Biochemist: This site is rich in methionine and other greasy side chains, with acidic residues among them. How does a binder cover the nonpolar surface without stranding those charges away from water?

Structural biologist: That is the problem for this nanobody against a glucose-subfamily PTS system IIA component from Thomasclavelia ramosa. Every structure and outcome here comes from computation, with no assay behind it.

Biochemist: The target sequence is: MLNLFKKKSKSVEVLAPLTGTTLSIEEVPDPVFSEKMMGEGIAIKPTTDTVVAPFKGTVKMLMPNSGHAVGLLSEDGLEILIHVGMDTVSLEGEGFEVLTEVEAKVESGDPLIKFDEAFLKSKEMDTLTMVVVTNPGDFQPEQFLTNKEVKAANDPIMVYKK

The starting nanobody is: QVQLVESGGGLVQAGASLRLSCAASGSLFYSRFNMAGWYRQAPGKQRELVAAIRLKSDNQNYADSVKGRFTISRDRAKNMVYLQMNSLKPEDTAVYYCNFFSNIEHGNPGSWGQGTQVTVSS

Computed backbone of the complex, before any changes:
Amino acid sequence: MLNLFKKKSKSVEVLAPLTGTTLSIEEVPDPVFSEKMMGEGIAIKPTTDTVVAPFKGTVKMLMPNSGHAVGLLSEDGLEILIHVGMDTVSLEGEGFEVLTEVEAKVESGDPLIKFDEAFLKSKEMDTLTMVVVTNPGDFQPEQFLTNKEVKAANDPIMVYKK
Amino acid sequence: QVQLVESGGGLVQAGASLRLSCAASGSLFYSRFNMAGWYRQAPGKQRELVAAIRLKSDNQNYADSVKGRFTISRDRAKNMVYLQMNSLKPEDTAVYYCNFFSNIEHGNPGSWGQGTQVTVSS
């Protein structure tokens, strides 16, 4: 019963915000992401079109005229950015539907952003989605689950540990 | 709306150090900005982000080409952003620019200062 020499570590799982296949962030053809200028992370080639919350937390950032990205804070203090596509900021929200609002409380699996894959393809835009830890707080990365088929809100893509 | 004045550039020999400064004025208190960064543009090349700092946490990130040699920092009270550049190489020759941006827009701000020239001779 007494565990004086065994310290419990706290971990936070970041679940997949989209169903698809994970890739190393270093494979993203945008050096701002691949050189980790926005932080450590992972990419997903999606097969679904609705970005969902990867954990329990709060929506912290949405641009008023842009639906391509969302910033989240986990209940445990992990800050992430989910960014759909590359150069999609130039669409000024066209092809995206924002399903949440700043300061909304979310549970794992709650819808955040829906994107129109056919529209994005018509603009020659990639749907490759980056999930980046912009502020790990007191956590350190433990695992990045690259080259895996993952289901939204079901399978972890990153694990962070204190 | 934000005015940016970069300074501290010059002509130096390889291996030298320089410290760049960015004075920002005007309406800096847009809630949409959460990052500051230093960019550079060499002749015939596109402008590239080389160092970034998160304004709330001071977390820093660097392009691979400058990692370990450059350090971004800021003075919150003075609205100043700095770039300490050590072990300079001829490949670092460029006009250097600072800016403020949102990570949702990932470092593609719409307006720029005049920049400061850094020239590194071999």

Numbering runs sequentially along each chain. Where do they meet?

Structural biologist: The binder's CDR3 lies across the target's V32, F33, M38, M61, M63 and L81. CDR2 reaches the target's M37, E79 and N135, with further contacts from CDR1 and the framework.

Biochemist: The first candidate mutates the binder from S to T at position 57, in CDR2, and I to P at position 104, in CDR3. What happens?

Structural biologist: Predicted binding is greatly reduced, with no reliable pose. S57 only grazes the target's N135, but I104 rests on its M61, M63 and A69 and makes a backbone hydrogen bond to its H68. Proline may disrupt that arrangement.

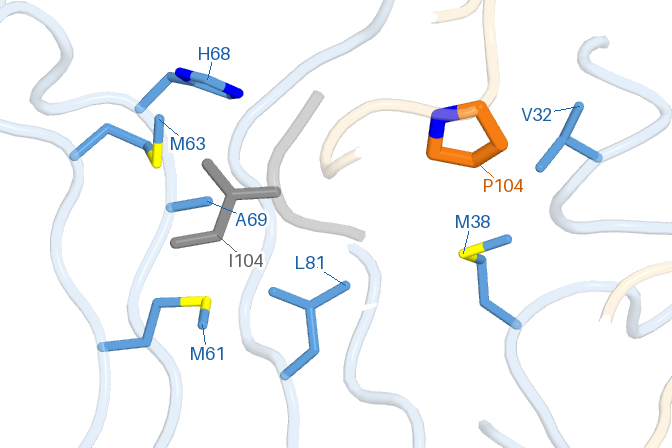
I to P at position 104, overlaid on the earlier pose near M61, M63 and H68, with the old side chain gray, the new one orange and target residues blue. Only one of the repeated predictions is pictured each time, with dashes for its possible hydrogen bonds; the discussion ignores those that don't recur across predictions.

Biochemist: What about I to H at position 104 with H to R at position 106, both in CDR3?

Structural biologist: Computed binding goes down sharply, and the placement is uncertain. H106 hydrogen-bonds to the target's D30 while touching its V32, F33 and M38. Arginine may fit there poorly, and histidine at 104 brings polarity to a greasy patch.

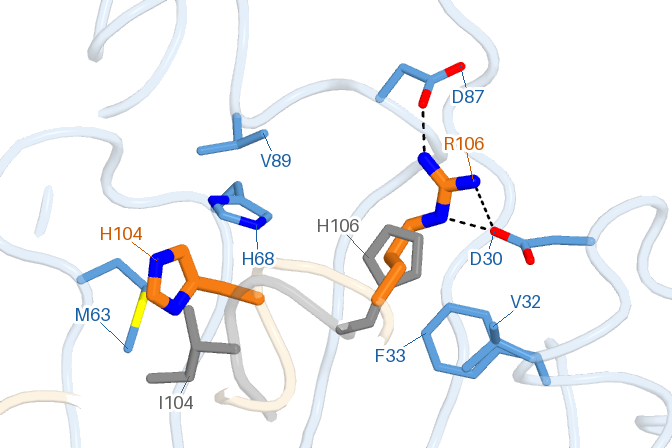
I to H at position 104 and H to R at position 106, with target D30, F33, M63 and H68.

Biochemist: In CDR2, A to Q at position 52 and N to Y at position 59?

Structural biologist: The pair is predicted to weaken binding severely, leaving no trustworthy pose. A52 brushes the target's M37, and N59 hydrogen-bonds to its N135. Both replacements are larger, so crowding is plausible.

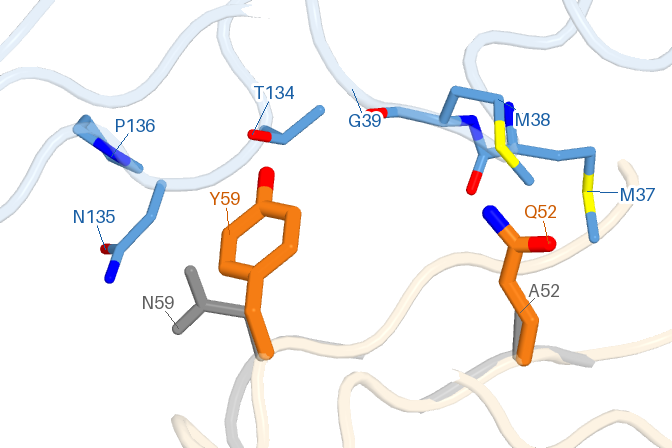
A to Q at position 52 and N to Y at position 59, overlaid on the earlier pose near target M37 and N135.

Biochemist: S to D at position 57, with S to P at position 102 in CDR3?

Structural biologist: Predicted binding is reduced. S102 skims the target's M61 and M63, whereas proline settles against M63, and D57 finds no lasting partner. The binder also sits differently, so local contacts may not explain the loss.

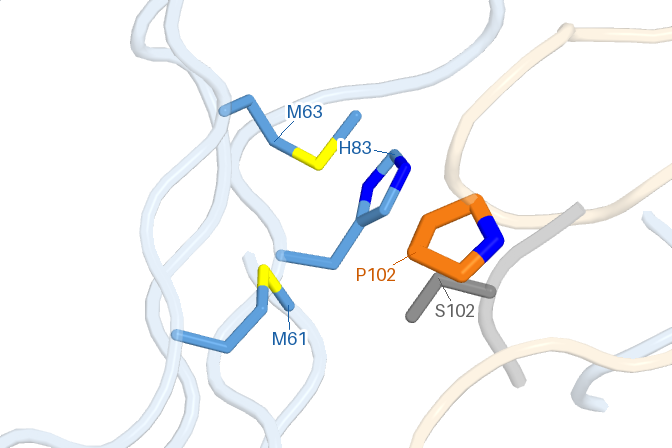
S to P at position 102, with the old binder overlaid on the new pose near target M61, M63 and H83.

Biochemist: M to F at position 35, in CDR1, and I to F at position 104?

Structural biologist: Computed binding goes up, making this the best design so far. F35 presses against the target's M38, which methionine only grazed. F104 keeps isoleucine's contacts, backbone hydrogen bond included, and adds packing with the target's L62, H68 and L81. The binder's D64 loses some contact with the target's E35. Flat rings probably nestle well among flexible methionines, though neither mutation can be credited alone. Both carry forward.

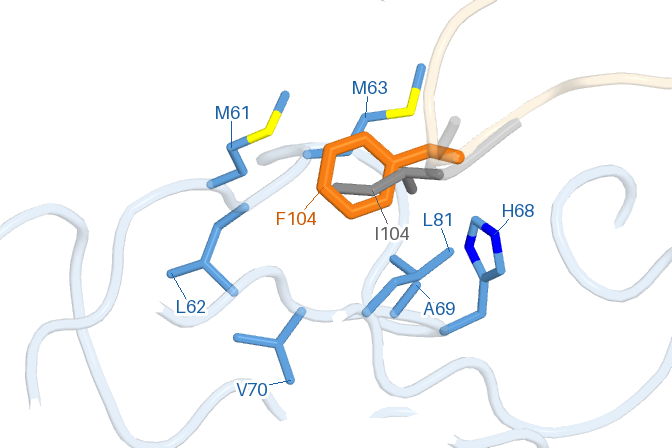
I to F at position 104, among target M61, L62, M63, H68, A69 and L81.

Biochemist: From there, N to D at position 61, in CDR2, and N to R at position 103, in CDR3?

Structural biologist: Predicted binding is much reduced, without a dependable pose. N61 lies against the target's M37 and hydrogen-bonds to its backbone, while N103 touches the target's L81. Aspartate lacks the amide's hydrogen-bond donor, and both new charges may be costly beside nonpolar groups.

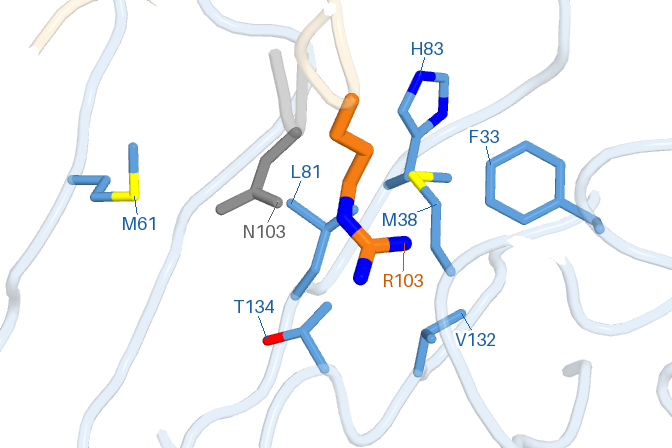
N to R at position 103, overlaid on the earlier pose near target M38, M61 and L81.

Biochemist: N to Y at position 61 and F to G at position 104?

Structural biologist: Computed binding drops steeply, and no clear pose emerges. Glycine removes the ring covering the target's M61, M63 and L81, while tyrosine may be too bulky for N61's place against the target's M37.

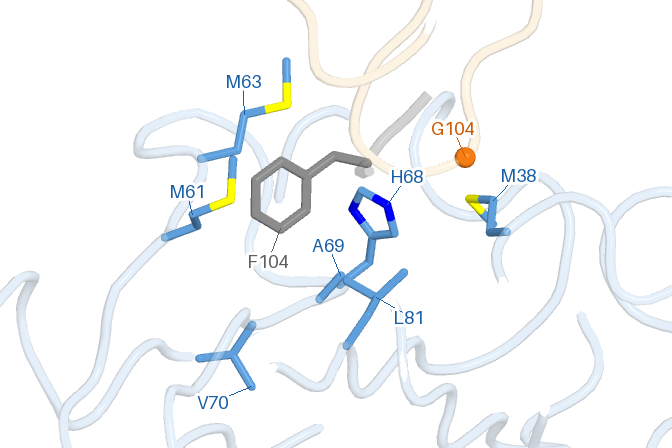
F to G at position 104, overlaid on the earlier pose near target M61, M63 and L81.

Biochemist: R to Y at position 54, in CDR2, and E to Y at position 105, in CDR3?

Structural biologist: These are predicted to weaken binding. R54's salt bridge to the target's E79 becomes a hydrogen bond, Y54 leans on the target's N135, and the binder's K56 now pairs with E79. Y105 has less contact with the target's V89 than glutamate does, and neighboring H106 leaves the target's F33 and M38. That loosening of CDR3 may be the cost.

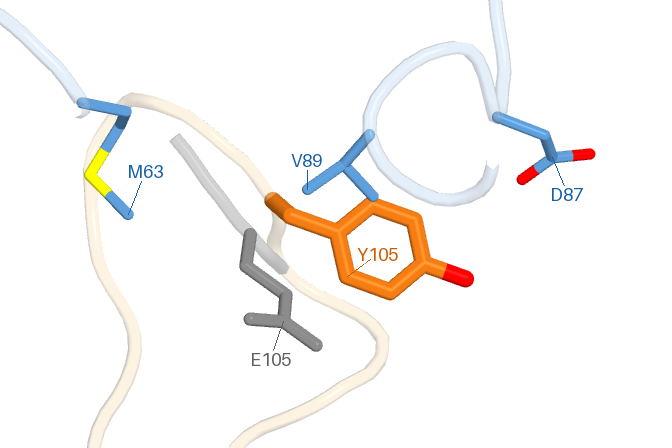
E to Y at position 105, with target M63, D87 and V89.

Biochemist: R to Q at position 54 and H to R at position 106?

Structural biologist: Computed binding goes down. Q54 gives up the salt bridge and only skims the target's E79, T134 and N135. R106 forms salt bridges with the target's D30 and D87 and keeps F33, but loses histidine's packing with V32 and M38. The binder's N103 also replaces F101 against M38. Charge pairs must compete with water, so they may not repay the lost packing.

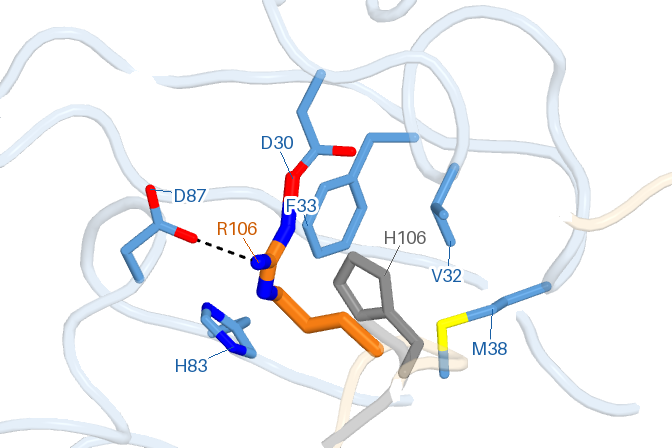
H to R at position 106, with target D30, V32, F33, M38 and D87.

Biochemist: N to H at position 103 and F to N at position 104?

Structural biologist: Predicted binding is heavily reduced, and the pose is unresolved. A small amide probably cannot replace F104's ring against the target's M61 and M63, and histidine may crowd N103's spot beside the target's L81.

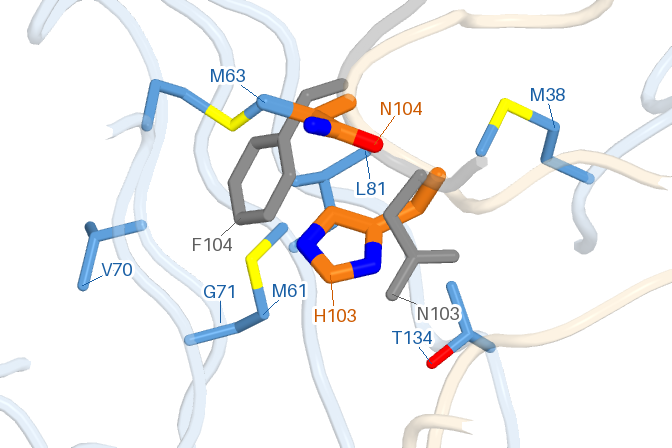
N to H at position 103 and F to N at position 104, with target M61, M63 and L81.

Biochemist: N to G at position 59 and N to Y at position 61?

Structural biologist: Computed binding falls a long way, with no convincing placement. In the best design so far, N59 only brushes the target's T134, N135 and P136, so losing N61's hydrogen bond to the target's M37 may matter more.

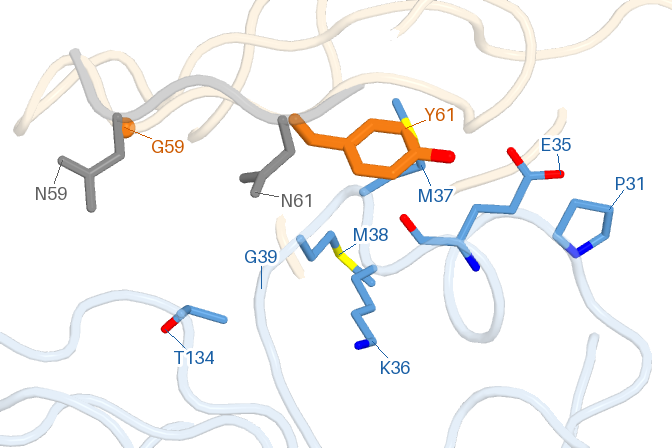
N to G at position 59 and N to Y at position 61, overlaid on the earlier pose near target M37, M38 and T134.

Biochemist: R to S at position 54 and F to L at position 104?

Structural biologist: This candidate is predicted to weaken binding greatly and has no reliable pose. Serine cannot form R54's salt bridge with the target's E79. Leucine stays greasy but may cover less of the target's M61 and M63 than the ring.

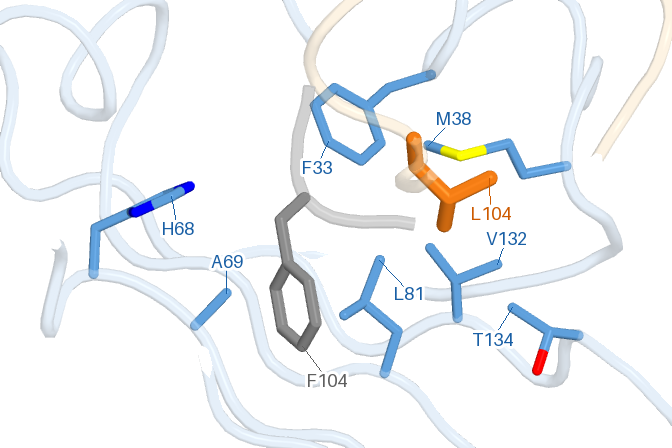
F to L at position 104, overlaid on the earlier pose near target H68, A69 and L81.

Biochemist: F to A at position 35, again with F to L at position 104?

Structural biologist: Predicted binding is sharply reduced, and the docking is doubtful. The rings against the target's M38 and M61 both go, probably leaving gaps. Leucine is common to this candidate and the previous one, but its own effect is not isolated.

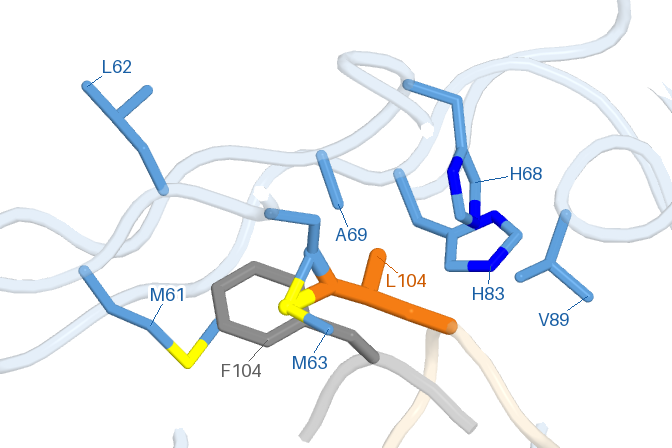
F to L at position 104, with target M61, L62, M63 and H68.

Biochemist: F to D at position 35 and E to T at position 105?

Structural biologist: Computed binding goes far down, with no settled pose. Aspartate puts a charge where F35 meets the target's nonpolar M38, and threonine may be too short to match E105's contact with the target's V89.

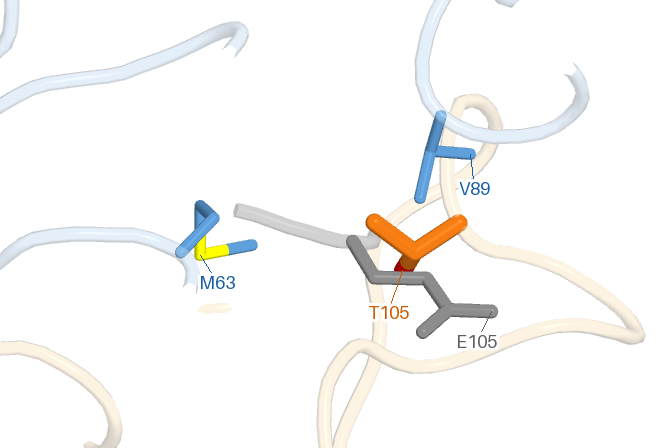
E to T at position 105, with target M63 and V89.

Biochemist: F to W at position 101 and F to W at position 104, both in CDR3?

Structural biologist: They are predicted to weaken binding drastically, and the placement is unclear. F101 rests on the target's M38, and F104 between its M61, M63 and L81. Tryptophan may be too large for either space, or both.

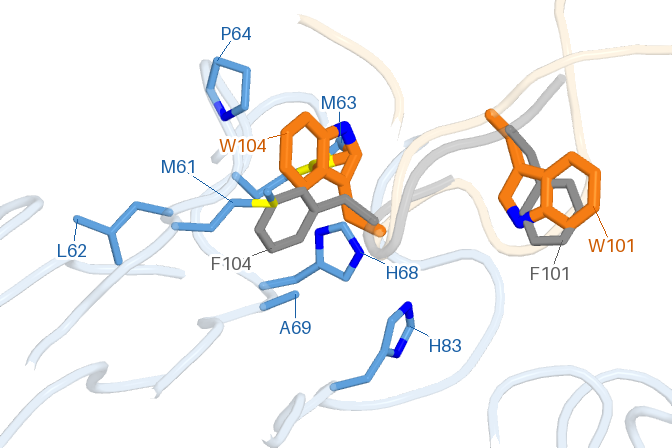
F to W at positions 101 and 104, with target M61, M63 and H68.

Biochemist: E to Y at position 105 and H to R at position 106?

Structural biologist: Predicted binding is greatly reduced, without a credible pose. Each appeared in an earlier candidate that lost packing at binder position 106, so together they may dislodge this stretch from the target's V32, F33 and V89.

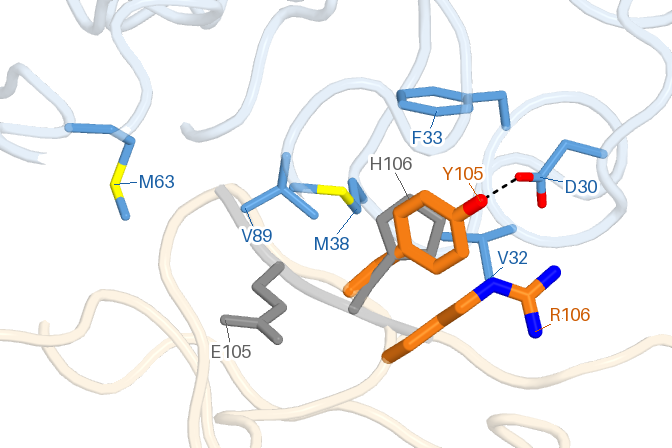
E to Y at position 105 and H to R at position 106, with target D30, V32, F33 and V89.

Biochemist: R to Y at position 54 and F to Q at position 101?

Structural biologist: Computed binding plunges, and the pose is uncertain. Y54 forfeits the salt bridge to the target's E79, but an earlier candidate with it still docked. That casts suspicion on polar glutamine replacing F101 against the target's M38.

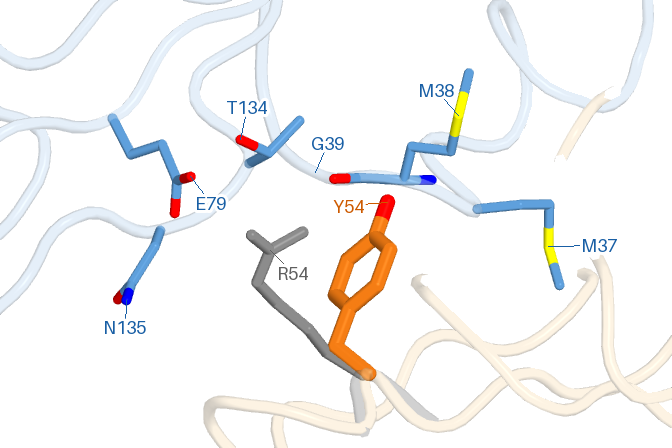
R to Y at position 54, overlaid on the earlier pose near target E79, T134 and N135.

Biochemist: R to Q at position 54 and N to P at position 103?

Structural biologist: Predicted binding is greatly improved, and both mutations are kept. Q54 only grazes the target's E79, T134 and N135, so the salt bridge appears dispensable here. N103 touches the target's L81, whereas P103 nestles against its M38. H106 lets go of M38, and the binder's N59 regains its hydrogen bond to the target's N135. Proline may stiffen CDR3 in a useful shape, but it never appears without Q54, so the credit stays with the pair.

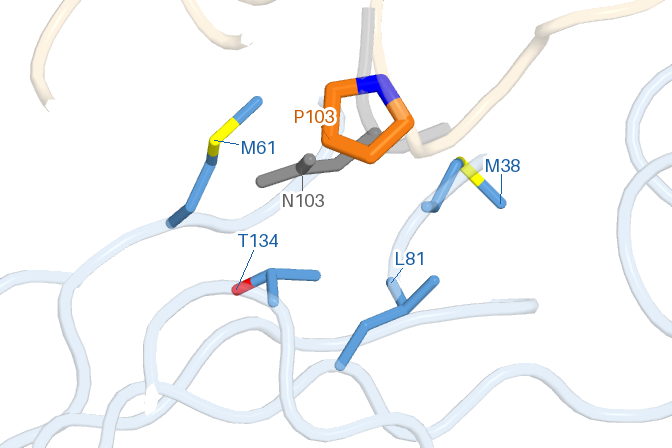
N to P at position 103, with target M38, M61, L81 and T134.

Biochemist: Which design is best overall?

Structural biologist: That last candidate, with F35, Q54, P103 and F104. Its modelled interface is confident, and its predicted binding is far stronger than at the start. Its sequence is: QVQLVESGGGLVQAGASLRLSCAASGSLFYSRFNFAGWYRQAPGKQRELVAAIQLKSDNQNYADSVKGRFTISRDRAKNMVYLQMNSLKPEDTAVYYCNFFSPFEHGNPGSWGQGTQVTVSS

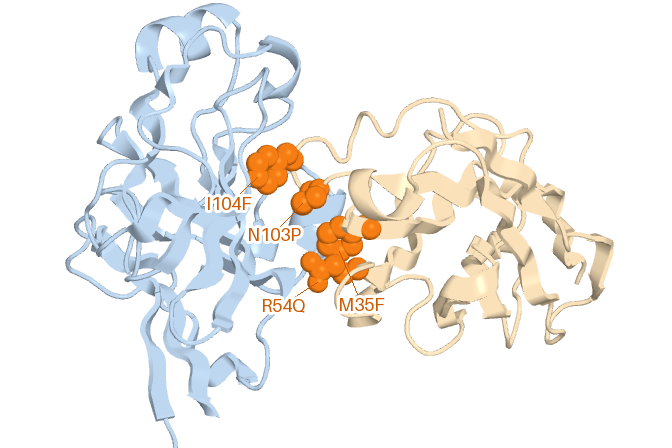
The whole final complex, with the target pale blue, the binder pale orange and side chains that differ from the start as orange spheres.

Biochemist: So what does this target want from a binder?

Structural biologist: The predictions favor closely fitted nonpolar side chains over its methionines. The binder's F104 covers the target's M61, L62, M63, A69, V70 and L81, with a backbone hydrogen bond to H68. Binder F35, F101 and P103 gather around the target's M38, and framework L49 meets its V32 and M37.

Around that core, they favor modest polar groups on the binder: N59 bonding to the target's N135, N61 to the backbone of its M37, and H106 to its D30 while touching V32 and F33. Binder E105 lies along the target's M63 and V89, and neutral glutamine serves at 54 alongside P103.

With the caution that mutations always come in pairs, the predictions disfavor shrinking or adding polarity to the phenylalanines, tryptophan at 101 and 104 together, tyrosine at 59, 61 or 105, and trading packing for salt bridges with arginine at 106.